Point mutations in a nanobody designed against a Flavobacteriaceae N-acetyltransferase domain-containing protein

The target was an N-acetyltransferase domain-containing protein from Flavobacteriaceae.

Target sequence: MNLINAETSDLEITYRIKRNSIKQYVEKIWGWNDSFQREIHKQKFIAHDIKLIEHNEKKIGFIVIKETDLEIYIENLLIEQNFQNLGIGKLVMEPIIKRAKTKKKQIRLQVFKINSKAQRFYVNLGFEKISDLENHIEMKKY

Starting nanobody, numbered sequentially along the chain: QVQLQESGGGLVQAGGSLRLSCAASGNTSNIYGMGWYRQAPGKEREFVAAITRTGLTNYADSVKGRFTISRDNAKNTVYLQMNSLKPEDTAVYYCASRFIDYWGQGTQVTVSS

The two are predicted to dock like this:
């Protein structure tokens, strides 16, 4: 498993991974229209912030990380369904957790309230719930 | 933080028109799309219409052809023009920002027969 920098040509595959991973939640909260969601994804796409998760030469996921002097914010960690429950998410998160500890930074993220699997994943990594939004919980690891 | 403020609701007779406004203030740089949702008493909140920053629109089938969503980027404001209103359109209408989970407080639209 390798993390590689995203390029502009990765717009389409990152959209497909996102759709396959979060459509079920977004549809319940806001509704899903493919053209609308593609346009938003395109507008938000900043290749520098994105690392692709490569496993056996396949791009199976991605992580979006925004780091400041005070914190590491994980905007997305998305893995294709067929590659979930194989410990890949933990392998991706481990170097980020080590970097945060070395740099004395908190890690912050948001998880859909209706996504109990992701919530358990982050709890098992030592994240704590710090607040509620309407459709998300905010979690932090110190 | 972003604040969303709806306005323009009210009482109107069936067949009439209303125009709703949603003004966004605060740190609006992360707002890539805005939409309208509505909730009638005893029902779940449902999607009405949405528009991206670049003007791509999406409508629920129940309002297509009667409602028009538009925006003014200079004012950070989104509009919902509601024509040919029916009693079934009676609801609290909420403005929401997509992907950053901000919602307004709602504005009541009541359509009398």
């Amino acid at each position: 498993m390798n993390l590689i920098n995203a390029e502009t040509s990765d717009l389409e595959i990152t959209y497909r991974i996102k759709r396959n991973s979060i459509k079920q939640y977004v549809e319940k909260i806001w509704g899903w229209n493919d053209s609308f969601q593609r346009e938003i994804h395109k507008q938000k796409f900043i290749a520098h912030d994105i690392k692709l998760i490569e496993h056996n030469e396949k791009k199976i996921g991605f992580i979006v990380i925004k780091e400041t002097d005070l914190e590491i914010y994980i905007e997305n960690l998305l893995i294709e369904q067929n590659f979930q429950n194989l410990g890949i998410g933990k392998l991706v998160m481990e170097p980020i957790i080590k970097r945060a500890k070395t740099k004395k930074k908190q890690i912050r993220l948001q998880v859909f309230k209706i996504n109990s699997k992701a919530q358990r994943f982050y709890v098992n990594l030592g994240f704590e719930k710090i607040s509620d939004l309407e459709n998300h919980i905010e979690m932090k690891k110190y | 933080q972003v604040q969303l403020q709806e306005s323009g609701g009210g009482l109107v007779q069936a067949g009439g028109s209303l125009r709703l406004s949603c003004a966004a203030s605060g740190n609006t740089s992360n707002i890539y799309g805005m939409g309208w949702y509505r909730q009638a008493p005893g029902k779940e909140r449902e999607f009405v219409a949405a528009i991206t920053r670049t003007g791509l629109t999406n409508y629920a089938d129940s309002v297509k052809g009667r409602f028009t969503i538009s925006r003014d980027n200079a004012k950070n404001t989104v509009y919902l023009q509601m024509n040919s209103l029916k009693p079934e359109d009676t609801a609290v209408y909420y403005c929401a920002s997509r992907f950053i989970d901000y919602w307004g407080q709602g504005t009541q639209v009541t359509v009398s027969s």

All structures were predicted, and each outcome came from comparing computed interface scores rather than from measurement.

Thr52Ile, in CDR2 of the nanobody, scored about level with the starting sequence. Isoleucine kept the threonine's packing against target Phe36 and Glu39 and also reached Ile40, while binder Leu56 gained contact with target Phe36. However, binder Thr54 lost its hydrogen bond to target Glu39, which may have offset the added packing. The starting design remained the parent sequence.

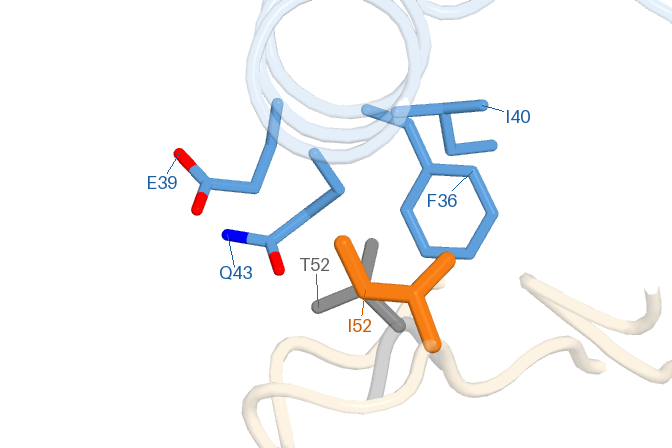
Thr52Ile is shown with target Phe36, Glu39, Ile40 and Gln43, with the old side chain in gray, the new one in orange and target residues in blue. Here and below, any dashes link polar atoms that lie close in one sampled model; a bond that most other predictions lack is treated as absent in the text.

Ala50Val, also in CDR2, was far inferior by the score. The alanine methyl group had rested against target Phe36, and with valine no reliable complex was predicted. There was probably too little room beside the aromatic ring for a branched side chain.

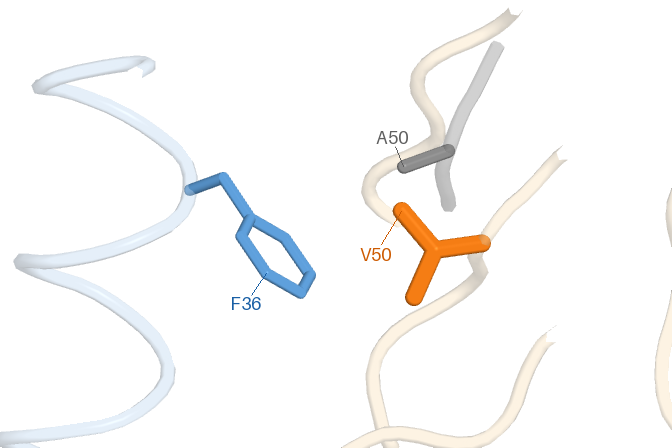
Ala50Val is shown beside target Phe36.

The CDR1 mutation Tyr32Ser gave a design greatly inferior to the parent sequence. Tyrosine had lain against target Ile40, Gln43 and Lys44, whereas the serine variant could not be placed with confidence. Serine retained a hydroxyl group but was presumably too short to cover this helical surface.

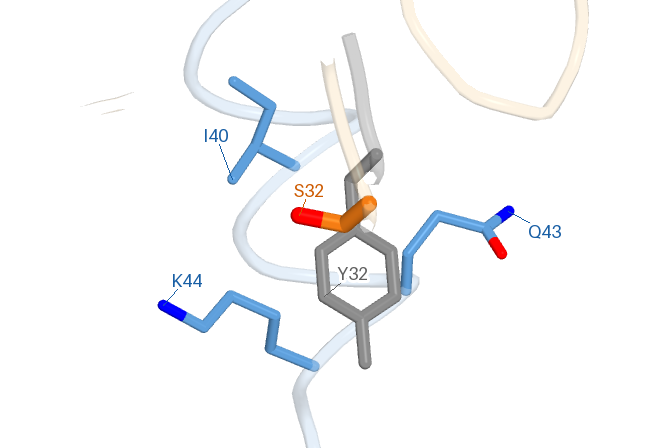
Tyr32Ser is shown with target Ile40, Gln43 and Lys44.

Ile100Glu, in CDR3, was superior by the score. Isoleucine had made no consistent contact with the target, but glutamate formed a salt bridge with target Lys44. The gain likely came from replacing an idle hydrophobic group with a complementary charge. This design became the parent sequence.

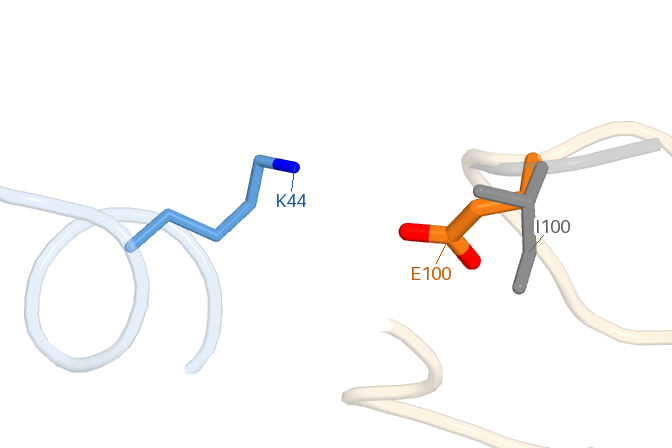
Ile100Glu is shown beside target Lys44.

With Leu56Trp in CDR2, the design was far inferior to the new parent sequence. Leucine had packed against target Glu39, and tryptophan left the nanobody without a dependable placement. The rigid indole may have been too bulky to fit along the target helix.

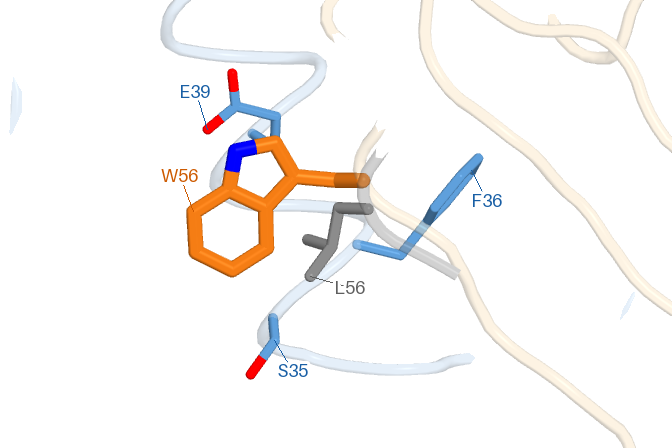
Leu56Trp is shown with target Ser35, Phe36 and Glu39.

The score rated Gly33Glu, in CDR1, as inferior. Glycine had no persistent target contact, while glutamate packed against target Phe36 and Ile40. Although other contacts were also gained, binder Tyr37 and Arg98 lost their hydrogen bonds to the backbone of target Trp30 and Gly31, respectively, and Arg98 left target Phe36. A carboxylate was probably a poor match for this hydrophobic patch, and its bulk may have displaced its neighbours.

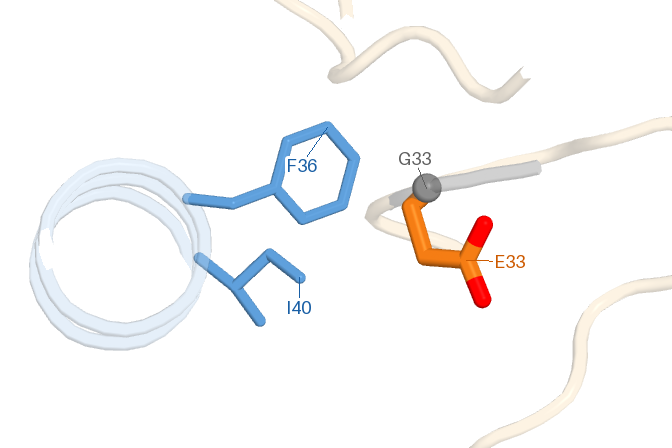
Gly33Glu is shown with target Phe36 and Ile40.

Asp101Leu, in CDR3, proved far inferior by the score. Aspartate had nestled against target Trp30 and the segment from Leu133 to His136, hydrogen bonding to both the backbone and the side chains of Asn135 and His136. The leucine variant yielded no convincing complex, plausibly because a hydrocarbon side chain could accept none of those bonds.

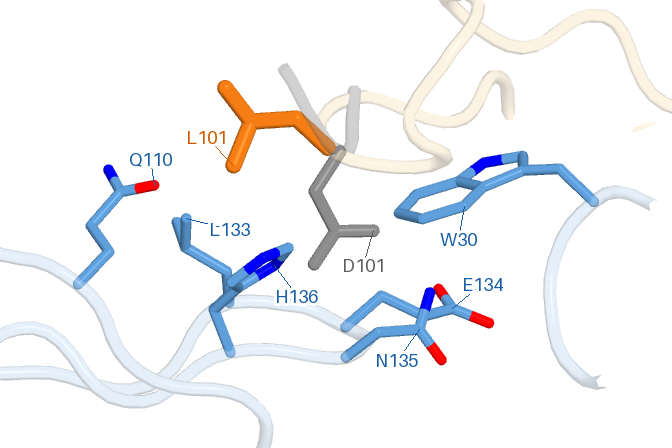
Asp101Leu is laid onto the parent pose, with target Trp30, Gln110, Leu133, Glu134, Asn135 and His136.

Arg53Lys, in CDR2, left the score essentially unchanged. Arginine had only grazed target Gln43, and lysine made no lasting contact, while binder Arg98 gained a hydrogen bond to the backbone of target Trp30. One long, positively charged side chain seemed able to stand in for the other. The parent sequence was kept.

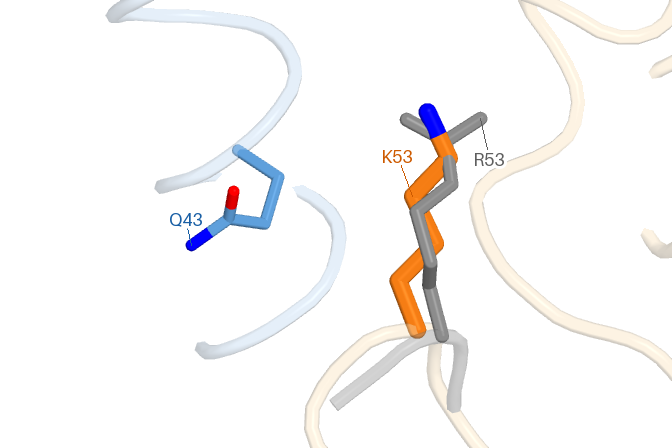
Arg53Lys is shown beside target Gln43.

The design carrying Tyr32Asn in CDR1 was far inferior. In the parent sequence, tyrosine packed against target Gln43 and Lys44, and with asparagine the binding mode became uncertain. Together with the serine result, this suggested that a small polar group could not replace the broad surface of the ring.

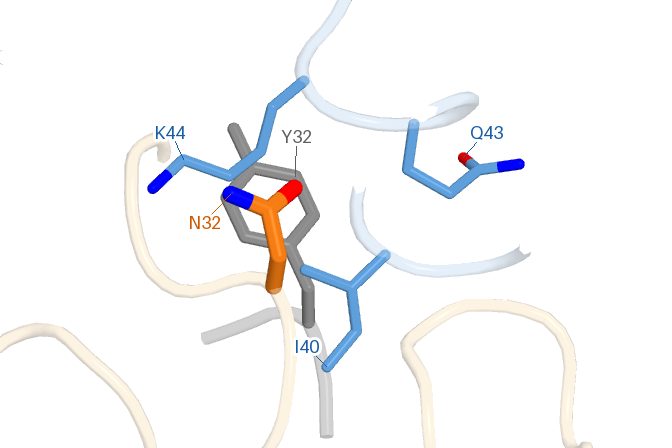
Tyr32Asn is shown with target Ile40, Gln43 and Lys44.

Arg53Tyr was greatly inferior by the score. No trustworthy complex was predicted with the aromatic residue in CDR2. The arginine's marginal contact with target Gln43 did not explain so large an effect.

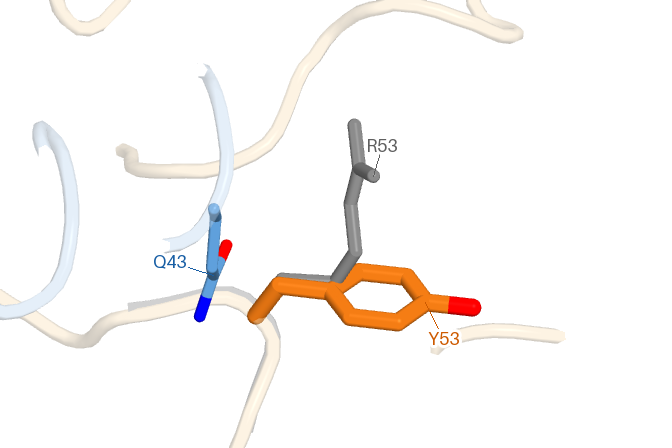
Arg53Tyr is laid onto the parent pose beside target Gln43.

Asp101Glu, which lengthened the acidic CDR3 side chain by a methylene group, was inferior to the parent sequence. Glutamate held none of the aspartate's contacts, including the hydrogen bonds to target Asn135 and His136, and the nanobody shifted. In its framework, Tyr37 now bonded to the side chain of target Trp30 instead of the backbone, and Phe47 packed against the same tryptophan. Negative charge alone therefore appeared insufficient without the aspartate's geometry.

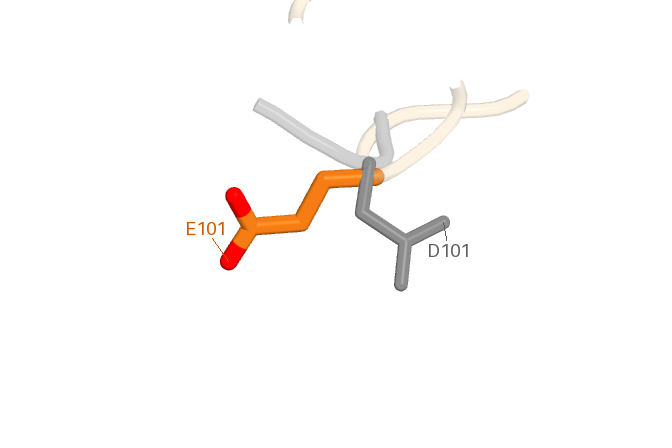
Asp101Glu is shown with the parent binder laid onto the new pose and no target residue near enough to be drawn.

By the score, Asp101Ile was also inferior. Isoleucine touched only target Leu133, losing the hydrogen bonds to Asn135 and His136, and binder Trp103 parted from target Trp30. New packing by binder Arg45 and Phe47 apparently did not compensate. All the replacements tried here pointed to a need for a short hydrogen bond acceptor, though the contacts did not show why leucine fared worst.

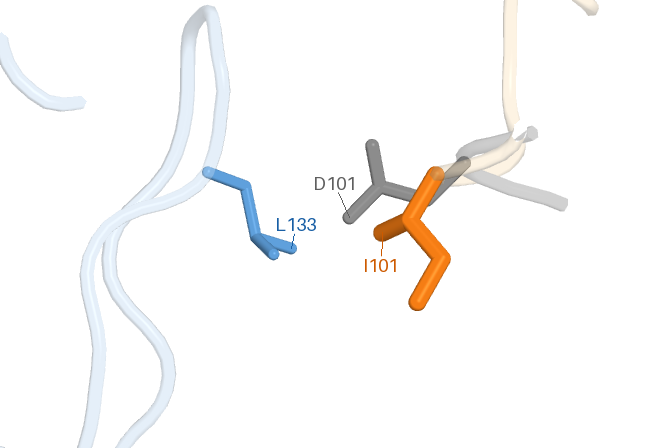
Asp101Ile is shown beside target Leu133, with the parent binder laid onto the new pose.

The charge reversal Arg53Asp produced a far inferior design. Arginine had merely brushed target Gln43, yet the aspartate variant had no well-defined position on the target. Since lysine was tolerated and tyrosine and aspartate were not, positive charge or a long, flexible side chain may have mattered in a way the direct contacts did not reveal.

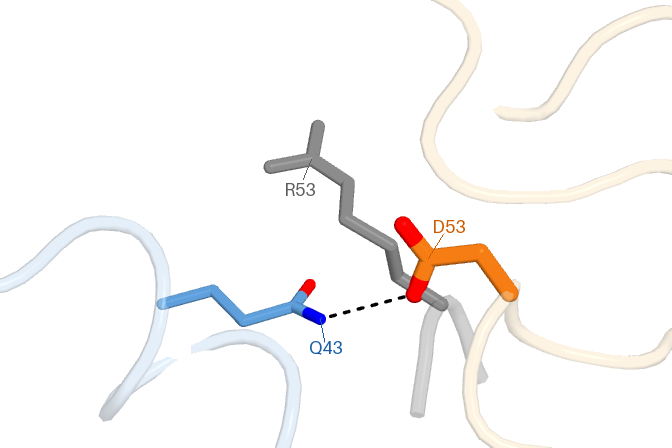
Arg53Asp is shown beside target Gln43.

Thr52Ile, repeated in the parent sequence carrying Glu100, was inferior by the score. Isoleucine again added target Ile40 to the contacts with Phe36 and Glu39, and binder Thr54 again lost its hydrogen bond to target Glu39. This trade brought no benefit in either background, but the contacts left unclear why it was costly only here.

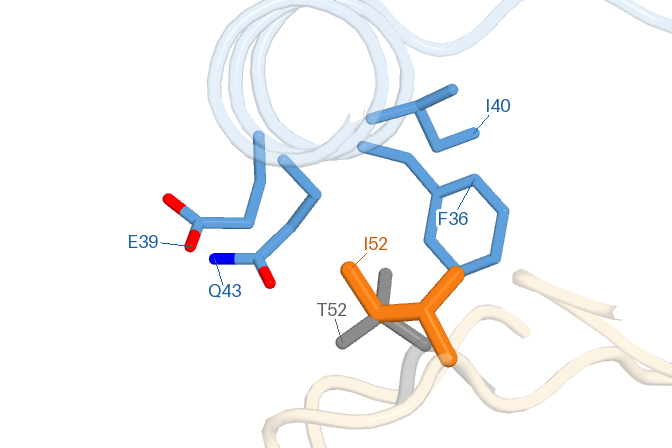
Thr52Ile is shown with target Phe36, Glu39, Ile40 and Gln43.

Phe99Glu, in CDR3, was superior to the parent sequence. Although phenylalanine had packed against the target in the starting design, in this parent it only skimmed target Ile22, Lys44 and His136. Glutamate formed salt bridges with target Lys18 and Lys44, and binder Leu56 gained packing against target Phe36. The nearby lysines probably suited a carboxylate better than a loosely seated ring. The mutation was carried forward alongside Ile100Glu.

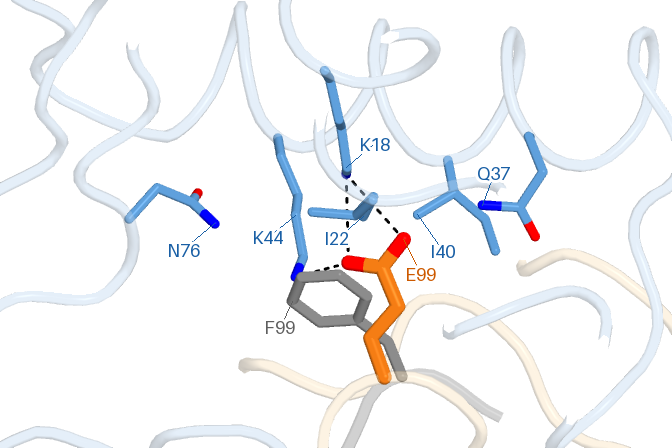
Phe99Glu is shown with target Lys18, Ile22, Gln37, Ile40, Lys44 and Asn76.

The neighbouring CDR3 mutation Arg98Leu was comparable in score to the updated parent sequence. Leucine preserved the packing against target Trp30 and Phe36 and added Ile40, but lacked the arginine's hydrogen bond to the Gly31 backbone. Elsewhere, the backbone of binder Ser97 bonded to target Trp30, while binder Tyr32 lost contact with target Ile40. Gains and losses seemed to balance, suggesting that this position did not require a charge. The mutation was not retained.

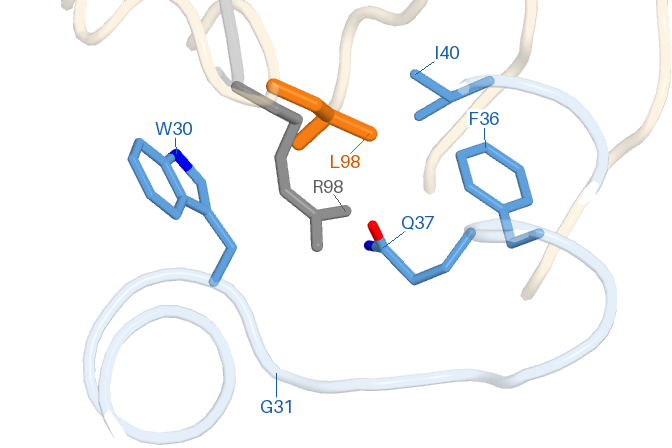
Arg98Leu is shown with target Trp30, Gly31, Phe36, Gln37 and Ile40.

The best design overall combined Phe99Glu and Ile100Glu. It was far superior to the starting nanobody by the score, and its interface was predicted with moderate confidence.

Final sequence: QVQLQESGGGLVQAGGSLRLSCAASGNTSNIYGMGWYRQAPGKEREFVAAITRTGLTNYADSVKGRFTISRDNAKNTVYLQMNSLKPEDTAVYYCASREEDYWGQGTQVTVSS

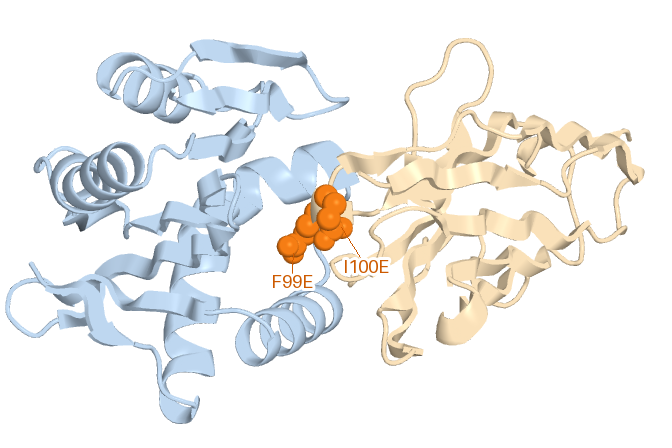
The final complex is shown with the target in pale blue, the binder in pale orange and the Phe99Glu and Ile100Glu side chains as orange spheres.

Overall, the predictions favored an acidic CDR3, with glutamate at binder position 99 facing target Lys18 and Lys44, glutamate at 100 facing Lys44, and aspartate specifically at 101 to hydrogen bond with target Asn135 and His136. They also favored tyrosine at binder position 32 against the target helix, a small residue at 50 beside target Phe36, and either arginine or leucine at 98 to cover target Trp30 and Phe36. The framework residues were not varied, but binder Tyr37 and Trp103 packed against target Trp30, and binder Arg45 paired with target Glu134. Within the binder, the predictions disfavored added bulk at 33, 50 and 56, small polar residues at 32, longer or hydrophobic side chains at 101, and loss of the basic residue at 53. Threonine remained the safer choice at 52, where extra hydrophobic contact came at the expense of a neighbouring hydrogen bond.